Shaping a minibinder against a putative ArsR family regulator

The target is a putative bacterial transcriptional regulator of the ArsR family. Its binding site lies mainly on two helical stretches, where hydrophobic side chains sit among acidic residues, threonines and histidines.

The target sequence, possibly one domain of the protein, is: MTATTDPSAAPECVHPEAVERVVRNAPAPAEVATVAALFKLLGDPTRARLLYALLEAGELCVCDLAAATGTSETTVSQALRLLRGADVVDGRREGRNVFYRLADSHVRMLLEVSRTHVSHPTGLEPR

The starting binder, 64 residues long, is: SSEAEYEYIKSTLEEMIEAGRVDPDRLLIAAILWYVAAKRGMPEEKIEELERKLREALEMLKAQ

Backbone model:
């Protein structure tokens, strides 16, 4: 490890004013972590398919989710465990089955907006 | 701040609703910011107010 930085080799910012503004206005680390965790959670196609199935149906058990999404019950169960741990879905037991639903209106709204967004691509003509 | 986030989301949604045309990118960004604000504890009445505006803008976008 070198203890000294050569001043003549010090990097210069191309836009130092923009860099300063970004540093000054940087979001709190907890806010960044929350946003990053949200995108990481939603960035899996299997989890996304399950969430949209729940948005459409309201509630579904594991076997119905598996049938609706063409995904094995084992994979569905594993995905639901992760989503439940992240407070994105809730499960309620009824007899021998657990029925899963989206946890709250915030999750539902975000999924609805995201779905609508991808159906209105900016600057592209439909074919 | 929580108040600054609320005002930004609110004004963004109101601008699109007033204009009668919703930008899909601005709506998505507003929805993400609203979701994060709700998880960070924005007062419930403000969350509900913004949700109503989000719904209104979403329905406008669906109609475009």
């Amino acid at each position: 490890m070198t203890a000294t930085t050569d001043p003549s080799a010090a990097p210069e910012c191309v836009h130092p004013e923009a860099v300063e503004r970004v540093v000054r206005n940087a979001p709190a680390p907890a806010e960044v972590a929350t946003v990053a965790a949200l995108f990481k959670l939603l960035g899996d196609p299997t989890r996304a398919r399950l969430l949209y199935a729940l948005l459409e149906a309201g509630e579904l058990c594991v076997c119905d989710l598996a049938a609706a999404t063409g995904t094995s019950e084992t994979t569905v169960s594993q995905a639901l465990r992760l989503l439940r741990g992240a407070d994105v879905v809730d499960g309620r037991r009824e007899g021998r089955n657990v029925f899963y639903r989206l946890a709250d209106s915030h999750v539902r709204m975000l999924l609805e907006v995201s779905r609508t967004h991808v159906s209105h691509p900016t600057g592209l003509e439909p074919r | 701040s929580s108040e600054a986030e609320y005002e930004y989301i609110k004004s963004t949604l109101e601008e699109m609703i007033e204009a009668g045309r919703v930008d899909p990118d601005r709506l998505l960004i507003a929805a993400i910011l609203w979701y994060v604000a709700a998880k960070r504890g924005m007062p419930e009445e403000k969350i509900e107010e913004l949700e109503r505006k989000l719904r209104e803008a979403l329905e406008m976008l669906k109609a475009q």

Nothing here is measured in a lab: all structures and outcomes are computed predictions. Each variant makes one replacement in the template, the best design so far, and is compared with it. Replacements always refer to the binder, which meets the target mostly through its second and third helices.

Is A31M likely to make the binder stickier toward the target? No, likely less sticky. In helix 2, alanine rests against target V113, and methionine reaches target L110 as well. The added contact brings no benefit, perhaps because a long side chain crowds a spot where the helices approach closely.

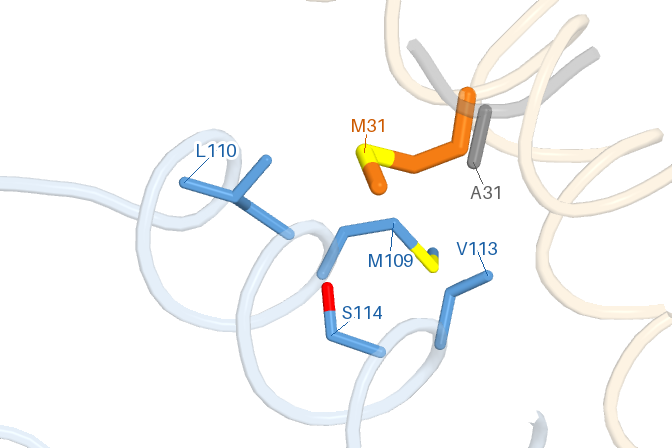
A31M is shown with the old side chain gray, the new one orange, and target M109, L110, V113 and S114 blue. Each close-up shows one of several predicted models, with close polar atoms joined by dashes; the description keeps to bonds found in a majority of the models.

Would the V36A variant hurt the binder's predicted grip? No, binding should hold steady, and the template stays. This helix 2 position trades contact with target V35 for contact with T34, suggesting that valine's extra bulk is dispensable.

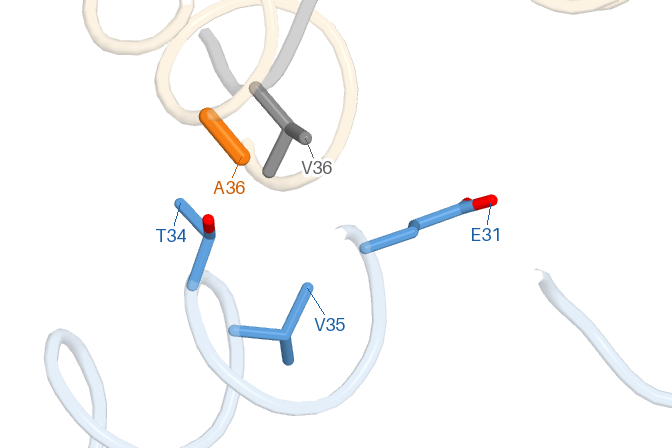
V36A is shown with target E31, T34 and V35.

Is L58A expected to enhance affinity, reduce it or leave it alone? The prediction is a large reduction. Leucine in helix 3 lies across target E112, V113 and T116. With alanine, the binder cannot be placed reliably, so its contacts are unknown; a methyl group may simply be too short to support this end of the interface.

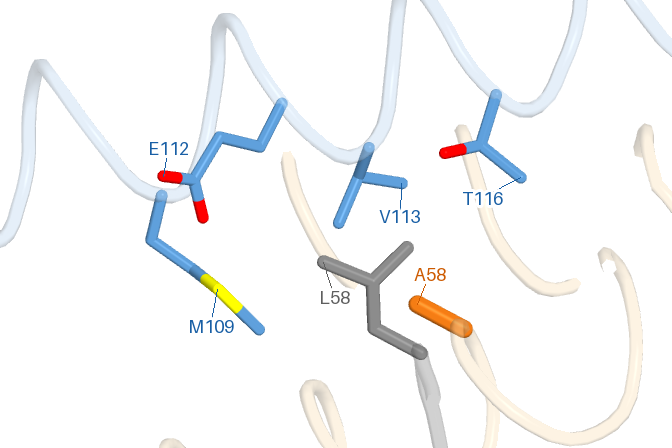
L58A is shown with target M109, E112, V113 and T116.

Is E5R likely to make the binder stickier? Yes, likely stickier, and this variant becomes the template. Glutamate in helix 1 puts a negative charge near target E31, whereas arginine forms a salt bridge with it. Turning repulsion into attraction probably explains the gain. Binder R40 also picks up contact with target A30.

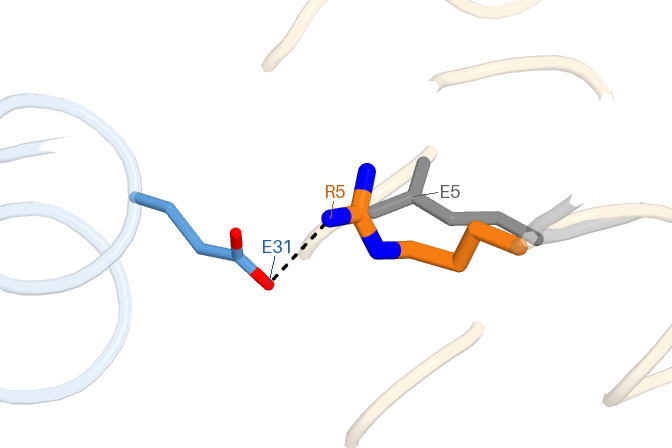
E5R is shown with target E31.

Would L58K hurt the modelled grip? Yes, it is predicted to weaken binding. Lysine keeps leucine's contacts with target E112, V113 and T116 and adds a salt bridge to E112. Elsewhere, binder K62 meets target T116, while binder L28 leaves target V113. The bridge may not repay the cost of drawing a charged group out of water.

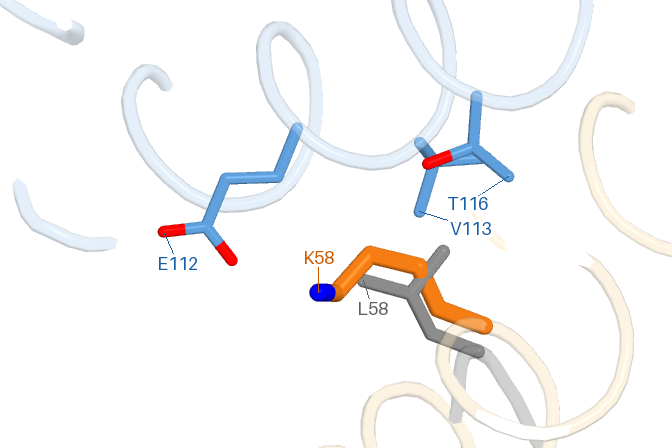
L58K is shown with target E112, V113 and T116.

Does R40N count as enhancing, reducing or neutral for predicted affinity? It is enhancing, and joins E5R in the template. Like arginine, asparagine in this loop touches target A30 and E31, but it adds a hydrogen bond to T34. Binder L28 gains contact with target S114, binder Y35 with target T34, and binder K39 hydrogen-bonds to target H106, although binder I32 eases away from target F39. The compact amide may let neighbouring helix 2 settle better.

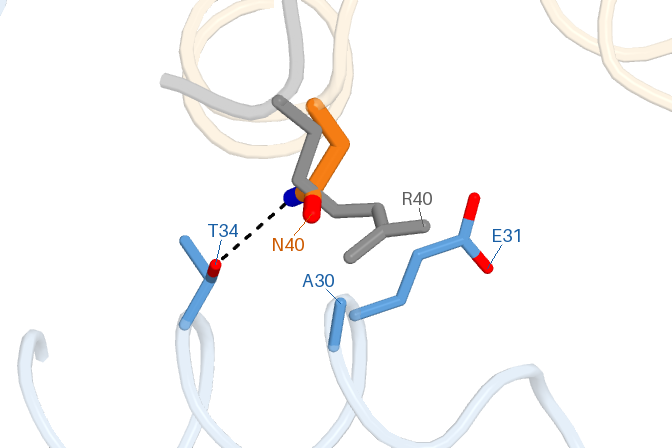
R40N is shown with target A30, E31 and T34.

Is I32A likely to give a stickier binder? No, likely a less sticky one. Isoleucine in helix 2 only grazes target L38, F39 and L110, while alanine sits against F39. However, binder Y35 and K39 lose contact with target T34, and K39 loses its hydrogen bond to target H106. Isoleucine may therefore help position its neighbours.

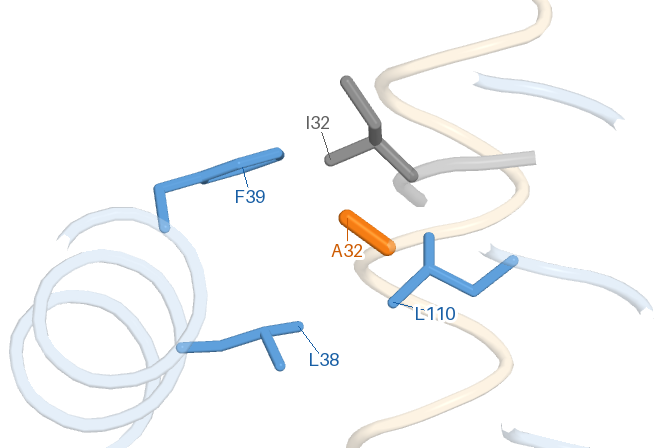
I32A is shown with target L38, F39 and L110.

Would R55M loosen the predicted hold on the target? Yes, binding is expected to weaken. Both side chains lean from helix 3 onto target M109, but uncharged methionine cannot keep arginine's salt bridge with target E112. That lost charge pair is the probable cause.

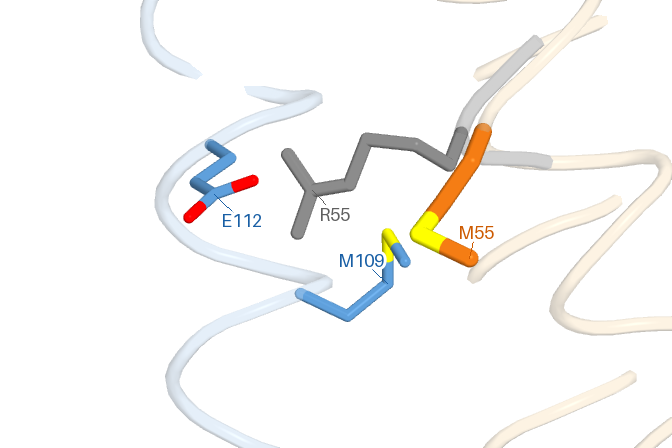
R55M is shown with target M109 and E112.

Does R5K raise, lower or preserve computed affinity? It roughly preserves it, so the template keeps arginine. Lysine retains the salt bridge to target E31 and also lies against that residue. Positive charge seems to matter more here than which side chain supplies it.

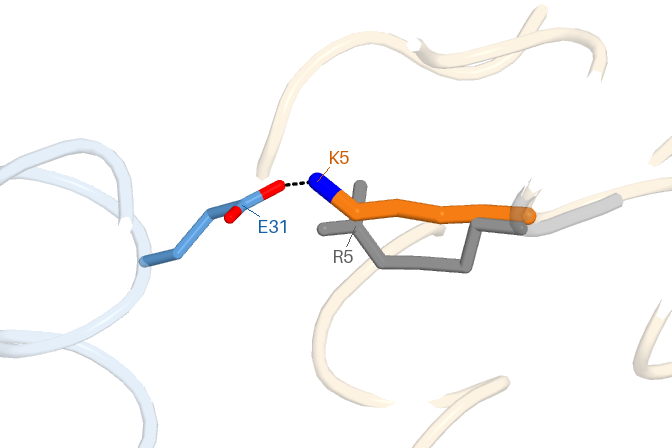
R5K is shown with target E31.

Is L28R likely to make the binder cling more tightly? No, likely less tightly. Leucine in helix 2 touches target V113, S114 and H117, of which arginine keeps only V113. Binder D25 also loses its hydrogen bond to target H117, and binder L61 its contact with target H120. A long, charged side chain apparently unsettles this end of the site.

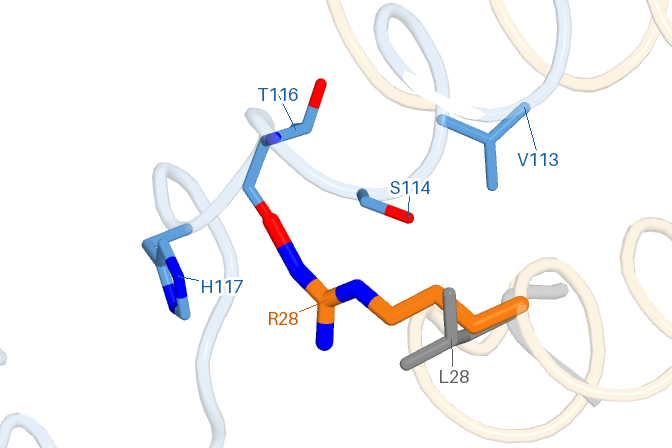
L28R is shown with target V113, S114, T116 and H117.

Would W34Y hurt the predicted grip? No, binding should hold steady, and tryptophan stays. Tyrosine in helix 2 still covers target H106 and M109 and adds a hydrogen bond to H106. Meanwhile, binder K39 loses its hydrogen bond and packing with H106, and binder Y35 leaves target L110, so gains and losses may cancel.

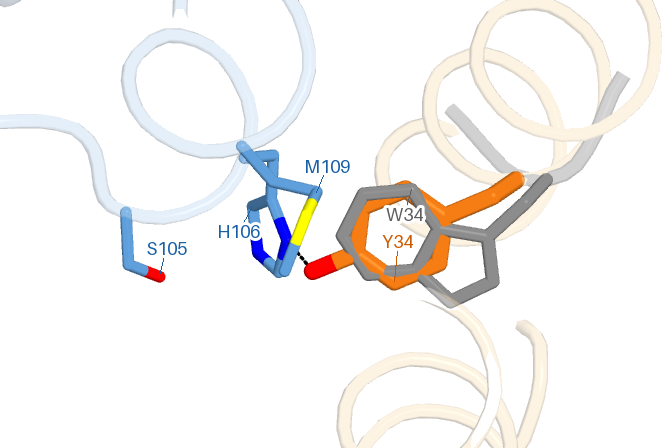
W34Y is shown with target S105, H106 and M109.

Is I47R predicted to be affinity-enhancing, affinity-reducing or neutral? It comes out as reducing. Isoleucine in helix 3 just brushes target H106, while arginine presses against it. Binder K39 loses its hydrogen bond to that histidine, and binder Y35 its contact with target L110, suggesting that arginine intrudes on a useful arrangement.

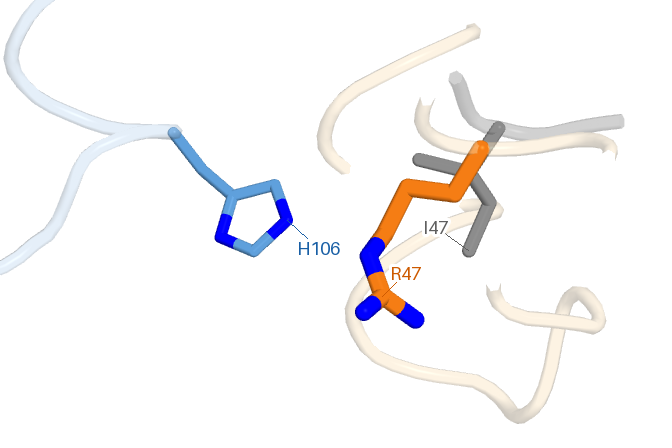
I47R is shown with target H106.

Is L58N likely to make the binder stickier? Yes, likely stickier, and the template becomes E5R+R40N+L58N. Asparagine gives up leucine's contact with target E112, keeps V113 and T116, and hydrogen-bonds to T116. Binder K62 gains target T116 and binder L28 loses target V113, but both shifts also occur with lysine. The likelier explanation is asparagine itself, which reaches farther than alanine and pairs with the threonine hydroxyl without lysine's charge.

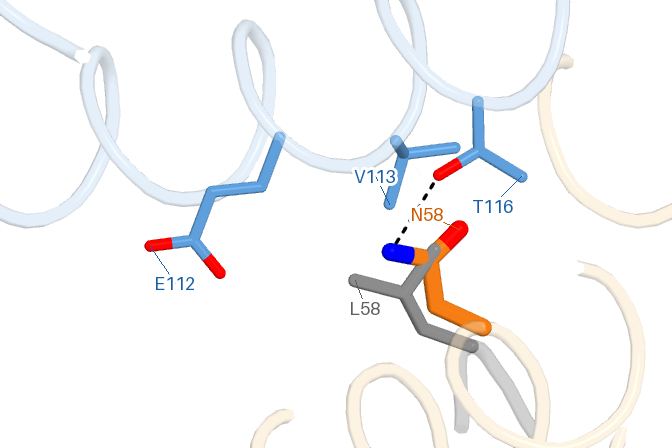
L58N is shown with target E112, V113 and T116.

Would N40Y hurt the modelled grip? Yes, predicted binding weakens greatly. Tyrosine keeps the loop's contact with target A30 and hydrogen bond to T34, adds packing against T34 and a hydrogen bond to the A30 backbone, and leaves E31. Binder I32, V36 and I47 gain target F39, V35 and H106, respectively, while binder P24, Y35 and V36 lose target H120, T34 and E31. The bulky ring may shift the whole binder, but the contacts do not explain so large a drop.

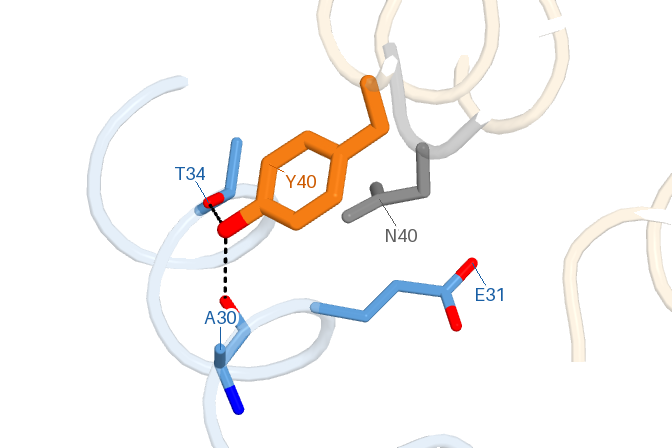
N40Y is shown with target A30, E31 and T34.

With N58 now in the template, does W34Y enhance, reduce or preserve predicted affinity? It is again about neutral and is not kept. Either ring contacts target H106 and M109, and tyrosine's new hydrogen bond to H106 again comes as binder K39 loses hold of that histidine, apparently an even trade.

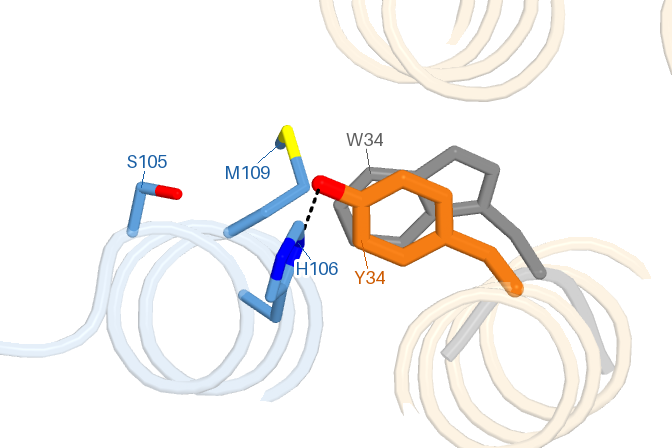
W34Y is shown with target S105, H106 and M109.

Is S2R likely to add stickiness? No, binding is likely unchanged, and serine stays. Neither side chain at this helix 1 position makes lasting contact with the target, so the added charge presumably has no partner.

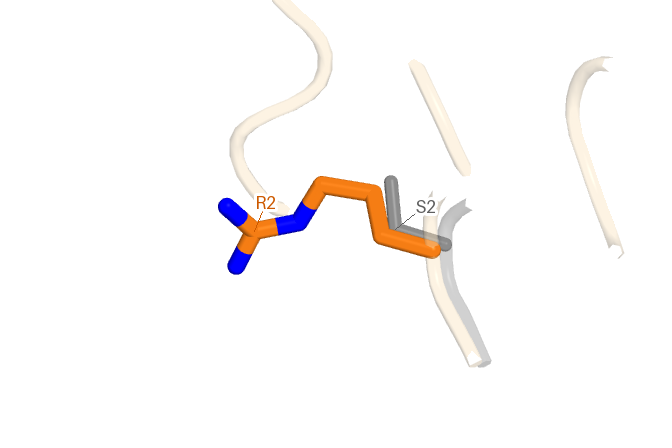
S2R is shown with no target residue close enough to draw.

Would I29E harm the predicted grip? No, binding should stay about level, and the template is unchanged. Although position 29 belongs to helix 2, neither residue steadily touches the target. Binder L28 loses contact with target S114 at no evident cost.

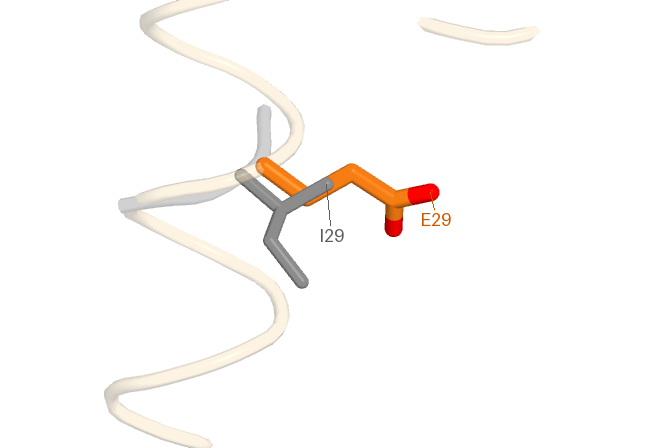
I29E is shown with no target residue close enough to draw.

Is E44P enhancing, reducing or neutral for computed affinity? It is roughly neutral and is not carried forward. Neither residue engages the target consistently. Proline often disrupts helices, but may be tolerated here because it falls near the start of helix 3.

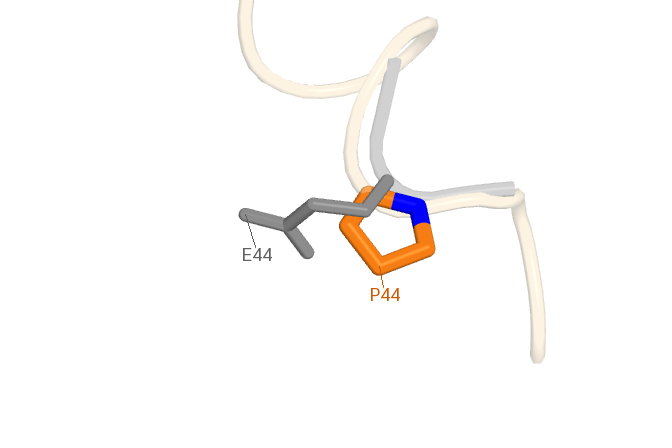
E44P is shown with no target residue close enough to draw.

The best design overall is E5R+R40N+L58N, which has a confidently modelled interface and is predicted to bind far better than the starting binder.

Its sequence is: SSEARYEYIKSTLEEMIEAGRVDPDRLLIAAILWYVAAKNGMPEEKIEELERKLREANEMLKAQ

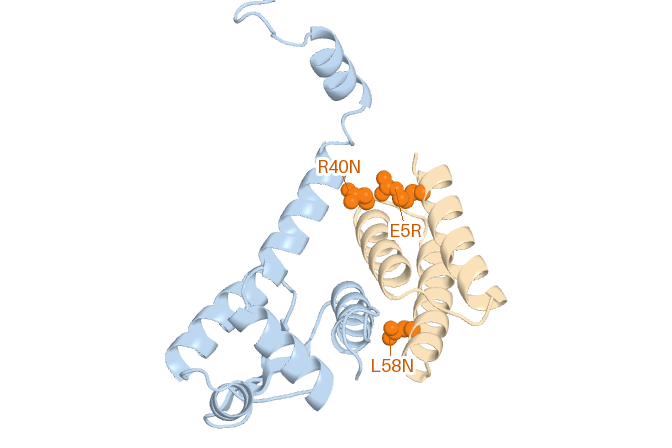
The final complex shows the target in pale blue and the binder in pale orange, with side chains that differ from the start as orange spheres.

Against this target, the predictions favor a hydrophobic helical face edged with well-matched polar groups. Binder L27, L28, A31, W34, Y35, L54 and L61 cover the target from H106 to H120, while binder K39 pairs with target D104 and binder D25 with target H117. Among the replacements tried on this face, the predictions favor keeping leucine at 28, small alanine at 31 and isoleucine at 32 and 47, with either tryptophan or tyrosine at 34.

Around it, they favor a positive charge at binder position 5 for target E31, arginine at 55 for target E112, and compact, neutral asparagines at 40 and 58 to hydrogen-bond with target T34 and T116. They disfavor glutamate at 5, arginine at 28 or 47, methionine at 31 or 55, alanine at 32, lysine at 58, and especially tyrosine at 40 or alanine at 58. An added contact is best judged together with what happens to its neighbours, since several variants gain one and still lose predicted affinity.